# A nanobody against a MarR family regulator

An aspartate on one of the target's helices was the most distinctive residue of this site, with the nanobody's CDR2 loop gathered around it. The target was a MarR family winged helix-turn-helix transcriptional regulator from an uncultured Megasphaera species. Nothing was measured at the bench: all structures and effects on binding came from a model.

Target sequence: MDHLQAGHFFGIINRRSQAFITWACQAWNLSYSEYITLMALYQNDGCSQNDLCASLQSDKAMTARNVKLLEEKGFVRREQSGADKRFKYLSLTDQALAVQGKLESILKSWTDCVSRGIDEATLAKALSIMQLVADNAVHSDFALVWPEGREQHEK

Starting nanobody: QVQLQESGGGLVMTGGSLRLSCAVSGRTIDGYAMAWFRQAPGKEREFVSGMFPSGDTTYSADSVKDRFTISRDKTKNTVYLQMNSLKPEDTAVYYCAAEFLFLNKRNPKPEDFDYWGQGTQVTVSS

Structure prediction before any mutation:
């Protein structure tokens, strides 16, 4: 595998996806990060903030900031469990549910664009391969990947 | 490469209890949504109980929500299904499943899950 080419392709896809979503979501005053967070909540309604953080593979501070912004913008509400006041879960507001279809269509339009000219069977294989790559990245131990880096961080 | 292995199935009388285990190898269970499905003879595989990636939130199908509880032990990298007040209609092969990073709480479908165990038989006799 050409290591430079692979990193280049991942970078292009990420930057172009972020640019498109940022552009498309201006109508709802959503940043890219807020959009991604809200999309995860459409799939995980009723989860805790920790659940959301794990699902997104984001750090806790960034997740908390995005949830707070979504709450302030009226998309998300924090609710307490009736039995455990320490436990809070995230629910989608009527505003969020009302725009769900439109926001999801933004992502669909982008994926249709970048997948153009590729048949469904090939796309399904590509998606499963990308999932395996993402799983390897999520479960990586940086110190085993680049042992020289361990010395840099022990200072 | 996540591998799932169920155990703890068997024959039990109506009203009895059973605890299923799902040992996970290859990866830690962190970051996976975990679920139990079951398949009775002649029926489609159906959702039983699920756990969000952090383990904070669980949910179950209406037919079992007062009787079945999903849990996990991170130190053993194992997921459990505690089944109480068992009924003959709970007779099925039970499957552990894992979905990378997401769980569709509203309508979990078998095709949404990345990894599956081979199943363990649970038989509830009258």
């Amino acid at each position: 595998m050409d290591h430079l080419q692979a990193g280049h392709f991942f970078g292009i896809i990420n930057r172009r996806s972020q640019a498109f979503i940022t552009w498309a979501c201006q109508a709802w005053n959503l940043s890219y990060s807020e959009y991604i967070t809200l999309m995860a909540l459409y799939q995980n309604d009723g989860c805790s903030q920790n659940d959301l953080c794990a699902s997104l593979q984001s750090d806790k501070a960034m997740t908390a900031r995005n949830v707070k912004l979504l709450e302030e913008k009226g998309f998300v509400r924090r609710e307490q469990s009736g039995a455990d006041k320490r436990f809070k879960y995230l629910s989608l507001t009527d505003q969020a549910l009302a725009v769900q279809g439109k926001l999801e269509s933004i992502l669909k339009s982008w994926t249709d664009c970048v997948s153009r000219g590729i048949d469904e069977a090939t796309l399904a294989k590509a998606l499963s391969i990308m999932q395996l790559v993402a799983d390897n990245a999520v479960h990586s131990d940086f110190a085993l990947v680049w042992p020289e880096g361990r010395e840099q961080h022990e200072k | 490469q996540v591998q799932l292995q169920e155990s703890g199935g068997g024959l039990v009388m109506t009203g009895g209890s059973l605890r299923l285990s799902c040992a996970v190898s290859g990866r830690t269970i962190d970051g996976y949504a975990m679920a139990w499905f079951r398949q009775a003879p002649g029926k489609e595989r159906e959702f039983v109980s699920g756990m969000f990636p952090s383990g904070d939130t669980t949910y179950s199908a209406d037919s079992v929500k007062d009787r079945f509880t999903i849990s996990r032990d991170k130190t053993k990298n194992t997921v459990y299904l505690q089944m109480n007040s068992l009924k003959p209609e709970d007779t099925a092969v039970y499957y552990c499943a894992a979905e990378f990073l997401f769980l569709n709480k509203r309508n979990p479908k078998p095709e949404d899950f990345d990894y599956w165990g081979q199943g363990t038989q649970v038989t509830v006799s009258s």

Numbering runs sequentially along each chain rather than by an antibody scheme. That aspartate was target D51, and a second, D135, lay on another helix facing CDR1 and CDR3. At each step a script mutated the incumbent, the best design so far, and the variant was compared with it.

## CDR1 and CDR2 at the two aspartates

In step 1, R27S/K105D was predicted to be severely damaging. Binder R27 had formed a salt bridge with target D135, hydrogen-bonded to N136 and rested against H139, while binder K105 had grazed target D45. The variant could not be placed reliably, so its contacts were unknown. Removing positive charge near both acids may have hurt.

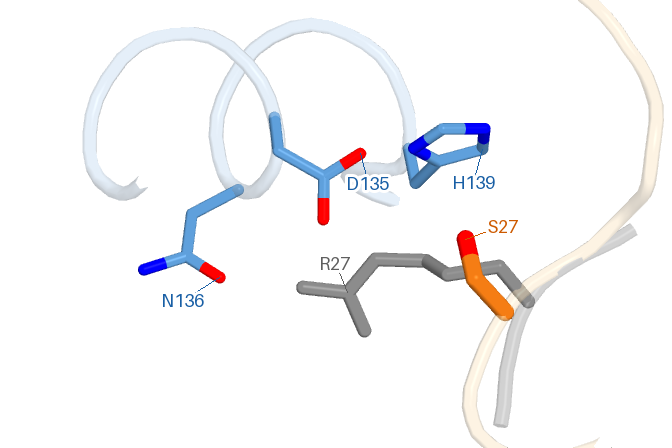
R27S near target D135, N136 and H139, with the old side chain gray, the new one orange and target residues blue. Only one of the repeated predictions is pictured each time, with dashes for its possible hydrogen bonds; only those that persist from model to model count as bonds in the text.

Step 2, S54D/F102M, was also computed to be very damaging. Binder S54 had hydrogen-bonded to target D51, and F102 had only brushed the target. No dependable complex emerged, but a new carboxylate beside D51 would be expected to repel it.

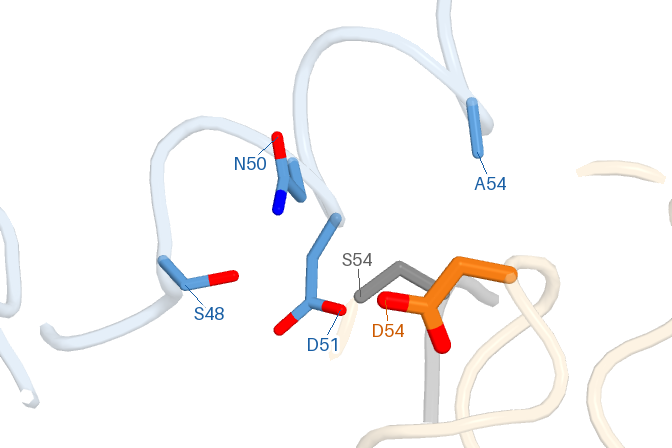
S54D beside target S48, N50, D51 and A54.

R27H/F102N, in step 3, was predicted to be damaging, and its placement was uncertain. Histidine is shorter than arginine and mostly neutral, so it would hardly reproduce the salt bridge to target D135. Making binder 102 polar could equally have contributed.

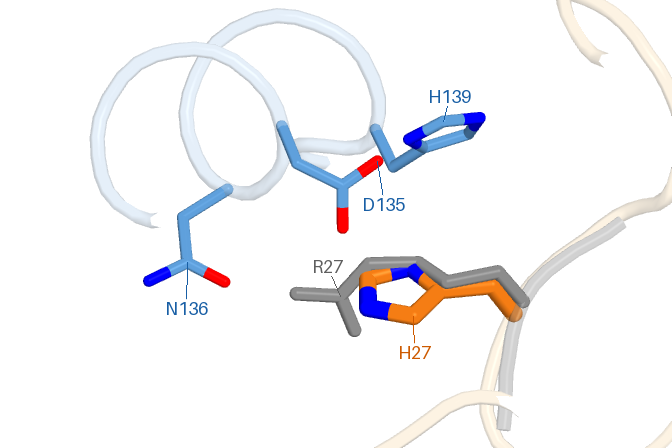
R27H with target D135, N136 and H139.

## The CDR2 turn and the aromatic contacts

For step 4, the model judged F52W/D56I damaging. Binder F52 had lain against target N44, C47 and D51, and binder D56 had hydrogen-bonded to target S48 and N50. Isoleucine cannot make those side-chain bonds, and tryptophan may have been too bulky, though there was no trustworthy structure to check.

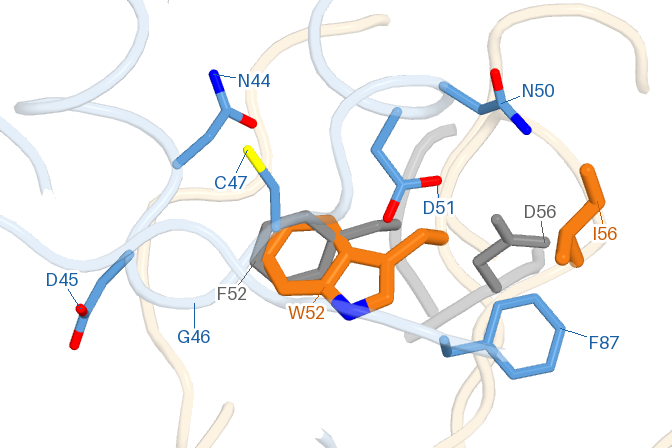
F52W/D56I among target N44, C47, N50, D51 and F87.

Step 5 brought S54D/T57L, with a heavily damaging prediction. Both original side chains had offered hydroxyls to target D51, and their replacements were an acid and a hydrocarbon. The binding mode was unresolved, but the carboxylate plausibly lost partners and gained a like charge.

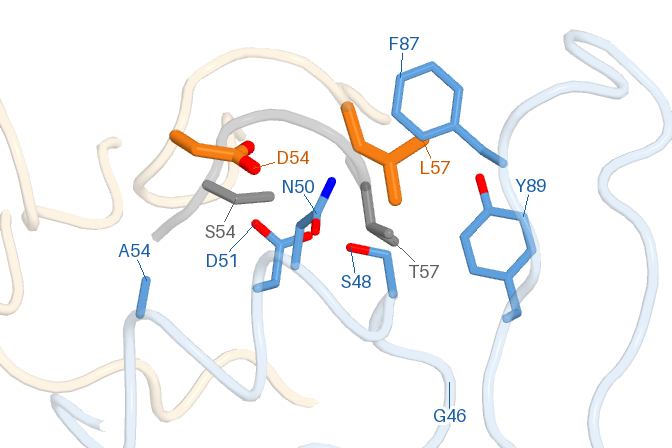
S54D/T57L around target S48, N50, D51 and Y89.

F52V/L101I was predicted in step 6 to be highly damaging, leaving no credible arrangement. Valine would cover less of target N44 and C47 than the ring had. Binder L101 had touched target Q57 and bonded through its backbone to target S55, and a β-branched replacement might have disturbed that geometry.

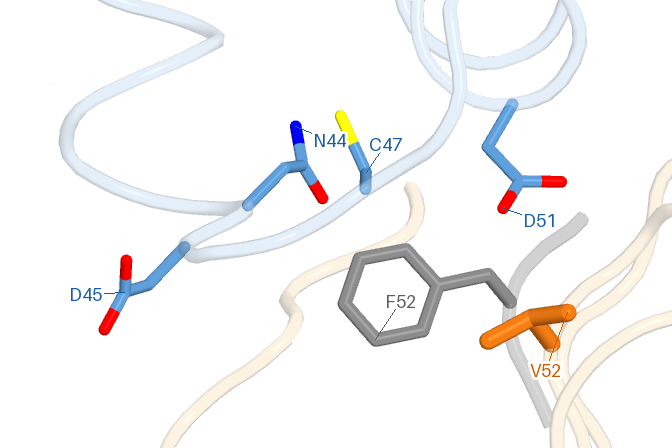
F52V facing target N44, C47 and D51.

Step 7 tested Y32L/L103I, which the model found damaging. Binder Y32 had hydrogen-bonded to target D135 and leaned on H139, whereas L103 had made only glancing contact. Loss of the hydroxyl and ring seemed the likelier cause, although the variant's position was too uncertain to tell.

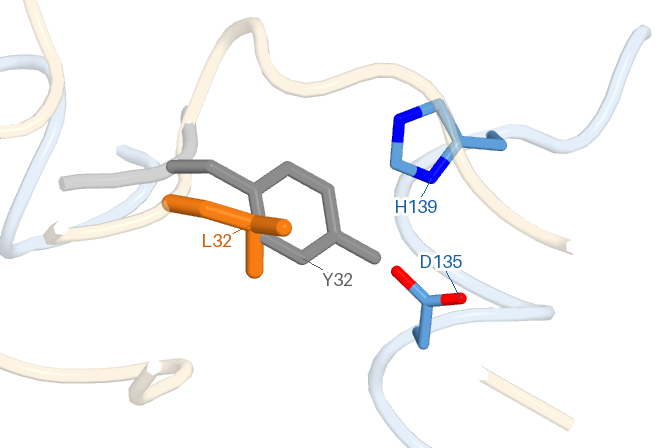
Y32L next to target D135 and H139.

The prediction for T57R/F102I in step 8 was damaging as well, with no settled complex. Arginine gave up the threonine hydroxyl that had bonded to target D51, and binder 102 lost its ring. A positive charge might have suited D51, so the old contacts offered no clear explanation.

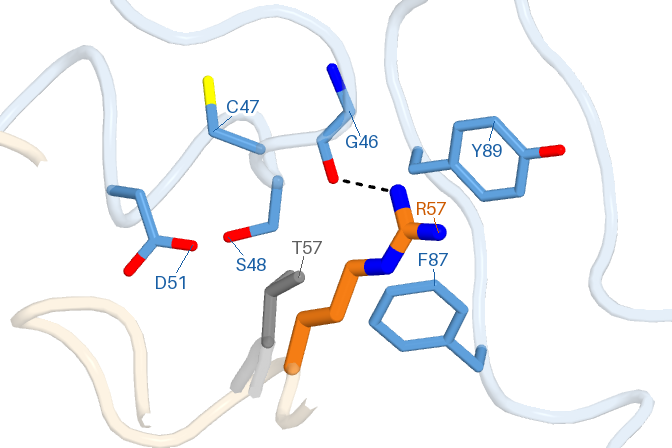
T57R near target C47, S48, D51 and Y89.

In step 9, S54A/D56G came out as strongly damaging in the model, which could not position it with confidence. The pair removed the side chains that had bonded to target D51, S48 and N50, perhaps stripping too much polar contact from the turn at once.

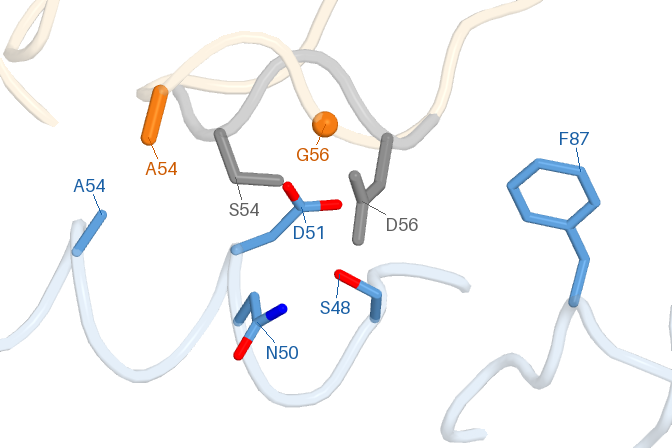
S54A/D56G beside target S48, N50, D51 and F87.

## The edge at target S55 and Q57

Step 10, P53M/L101P, was predicted to be tolerated, with no real change, and was not kept. Binder P53 had skimmed target D51 and A54, and methionine now settled against target A54 and S55. Proline, which lacks a backbone NH, kept none of binder L101's contacts, and binder F52 lost touch with target N44. The gain and losses may have cancelled.

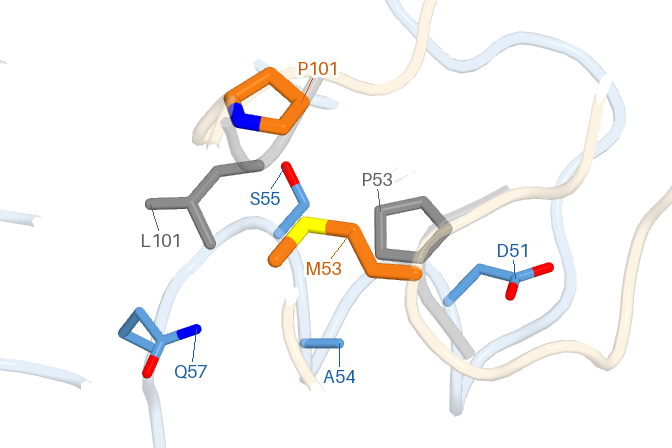
P53M/L101P along target D51, A54, S55 and Q57.

With L101D/Y115F in step 11, the computed effect was severely damaging and the complex ill defined. Binder Y115 had scarcely reached target D135. Since leucine's contacts had been dispensable in the previous step, the cost of placing a charge against target S55 and Q57 was a more plausible cause than their loss.

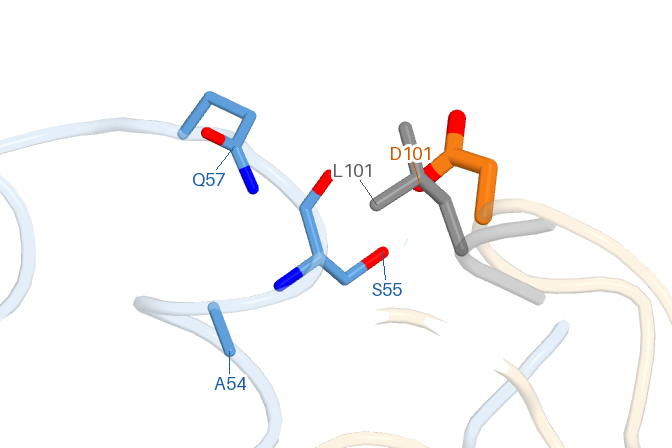
L101D near target A54, S55 and Q57.

## The loop before target D51 and the D135 helix

In step 12, D56E/K105R was predicted to be advantageous, and it became the incumbent. The longer acid kept the hydrogen bonds to target S48 and N50 and shifted its packing from S48 and F87 to N50, though it remained near the like charge of D51. Binder R105 only skirted target D45 and G46. Elsewhere, binder T28 gained a hydrogen bond to target H139, while binder S54 lost its contacts with target N50 and the D51 backbone. Neither mutation could be credited alone.

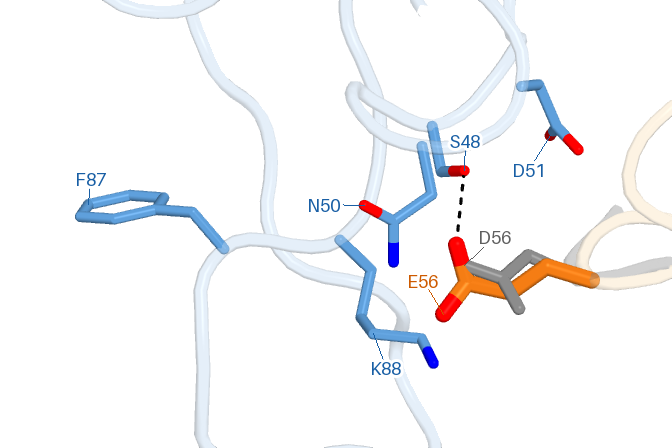
D56E with target S48, N50, D51 and F87.

Step 13 added P53A/T57K, and the prediction was badly damaging, without a reliable structure. Lysine removed the hydroxyl bond to target D51. Binder P53 had hardly met the target, but replacing a proline may have altered the turn's shape.

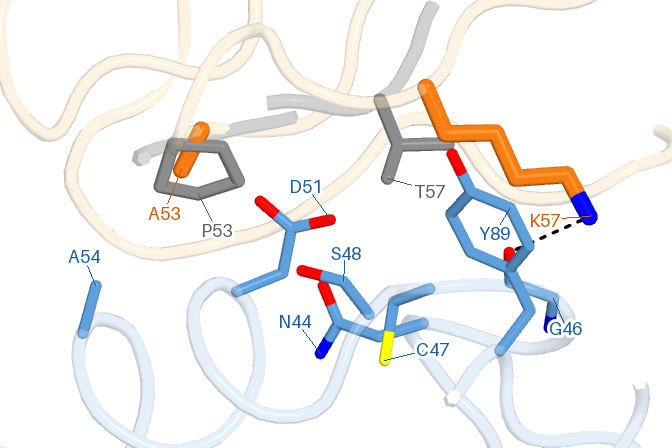
T57K/P53A around target N44, C47, D51, A54 and Y89.

F100R/R105H, in step 14, was likewise modelled as very damaging. Binder F100 had covered target Q131, A134, D135 and V138, while R105 had been peripheral. The new contacts could not be established, but arginine would be a poor match for the nonpolar A134 and V138, even with an acid nearby.

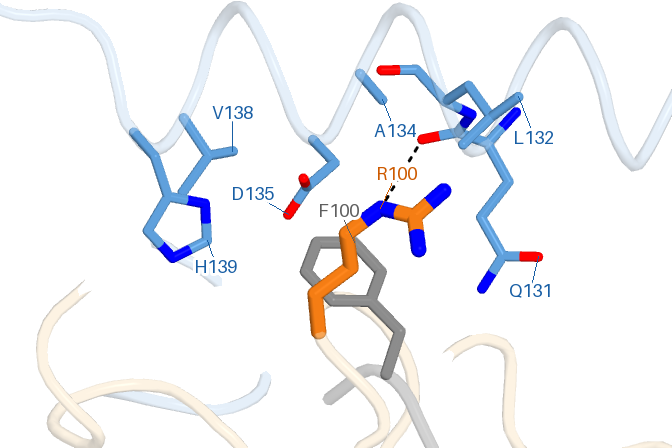
F100R against target Q131, A134, D135 and V138.

For R27N/E56S in step 15, the model predicted a strongly damaging effect and found no convincing placement. Both side chains became shorter and neutral, probably weakening the links to target D135 and to S48 and N50 together.

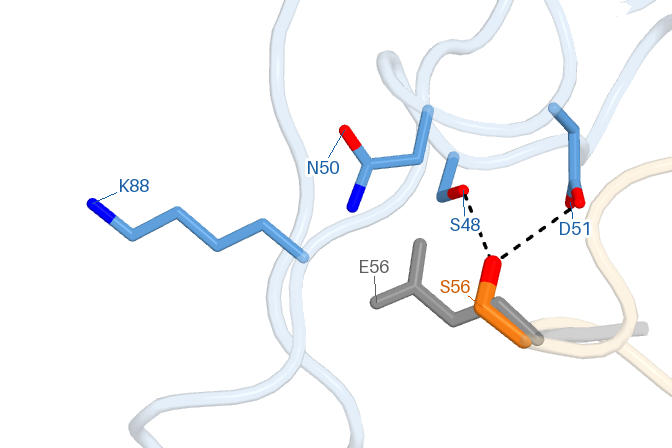
E56S near target S48, N50 and D51.

Step 16, S54G/L103F, was computed to be advantageous and was carried forward. The serine's bond to target D51 gave way to backbone hydrogen bonds from binder G54, G55, E56 and T57. Glycine permits backbone angles that serine and alanine disfavor, so it may have let the turn wrap the carboxylate. Binder 103 kept its backbone bond to target N44 and added one to the Q43 backbone, so it too may have helped. Binder T28 lost its bond to target H139.

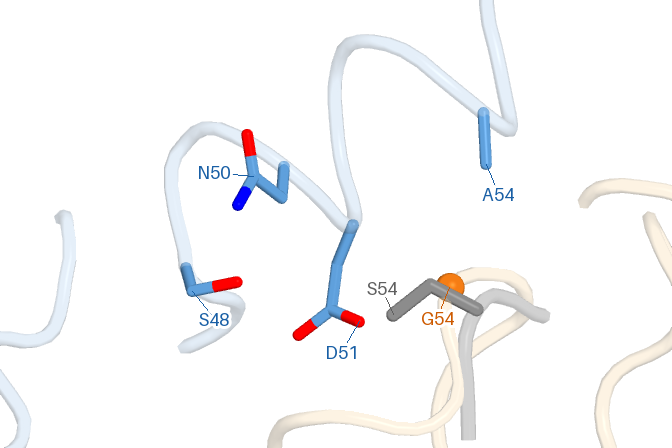
S54G beside target S48, N50, D51 and A54.

R27T/T28Q was predicted in step 17 to be tolerated, making essentially no difference, and the incumbent stayed. Threonine replaced the arginine's salt bridge and other contacts with a hydrogen bond to target D135. Binder Q28, where T28 had been marginal, packed against target H139 and bonded to it through the backbone, and binder Y32 closed on D135. The salt bridge thus appeared replaceable when neighbors compensated.

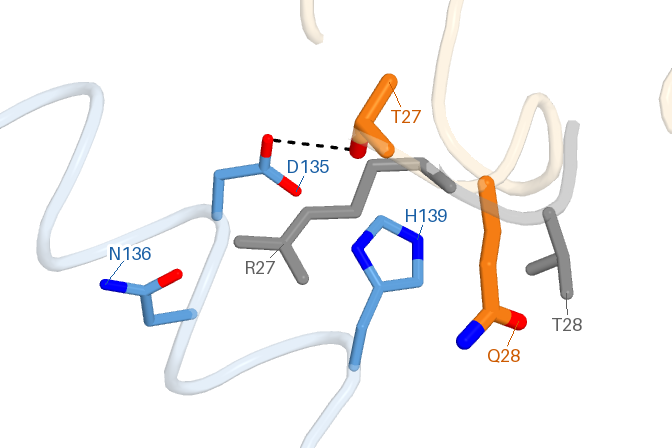
R27T/T28Q with target D135, N136 and H139.

Step 18 returned to P53A/T57K, now predicted to be advantageous, and the pair was kept. Binder K57 gave up the threonine's side-chain bond to target D51 and its bond to the S48 backbone, but retained the backbone bond to D51 and lay along C47, S48 and Y89. Binder A53 made little contact. Binder T28 bonded to target H139 again, Y32 packed against D135 and F102 reached A40, while F103 lost its bond to Q43.

The same pair had been modelled as badly damaging in step 13, and only S54G/L103F separated the two backgrounds. Once the backbone held target D51, the threonine hydroxyl may have become expendable.

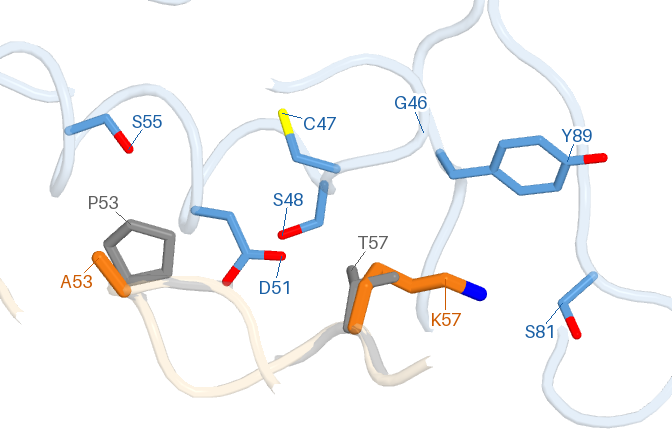
T57K/P53A among target C47, S48, D51, S55 and Y89.

## What the target wants

The best design carried P53A/S54G/D56E/T57K/L103F/K105R. It was predicted to be far better than the start, with a confidently modelled interface.

Final nanobody: QVQLQESGGGLVMTGGSLRLSCAVSGRTIDGYAMAWFRQAPGKEREFVSGMFAGGEKTYSADSVKDRFTISRDKTKNTVYLQMNSLKPEDTAVYYCAAEFLFFNRRNPKPEDFDYWGQGTQVTVSS

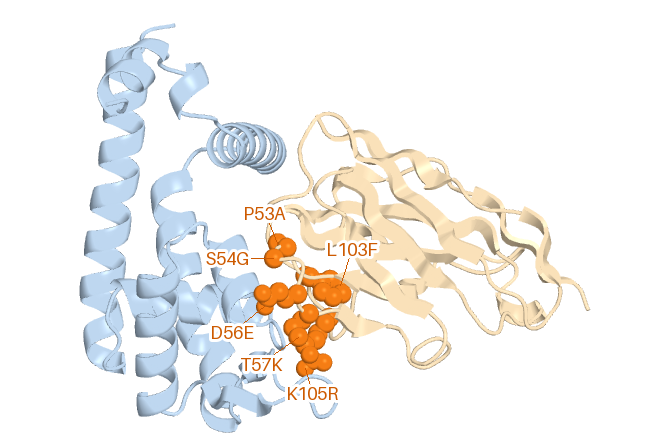
The whole final complex, with the target pale blue, the binder pale orange and side chains that differ from the start as orange spheres.

The predictions favored cradling target D51 in the backbone of binder residues 54 to 57, with glycine at 54. They favored glutamate at binder 56 to bond with target S48 and N50, and phenylalanine at 52 over target N44 and C47. Lysine at binder 57, paired with alanine at 53, suited the surface by target Y89 only after S54G/L103F.

On the other helix, they favored binder F100 over target A134 and V138, Y32 against D135 and H139, and a hydrogen-bond donor at 27 for D135, with binder D114 bonding to target Q131. Along CDR3, binder F102 covered target A40, Q43 and S55, while binder R105 and R106 formed salt bridges with target D45.

The predictions argued against acids at binder 54, 101 or 105, against losing the rings at 32, 52 or 100, and against short or nonpolar side chains at 56. Every mutation was tested in a pair, so these preferences remained inferences that could change with the surrounding loop.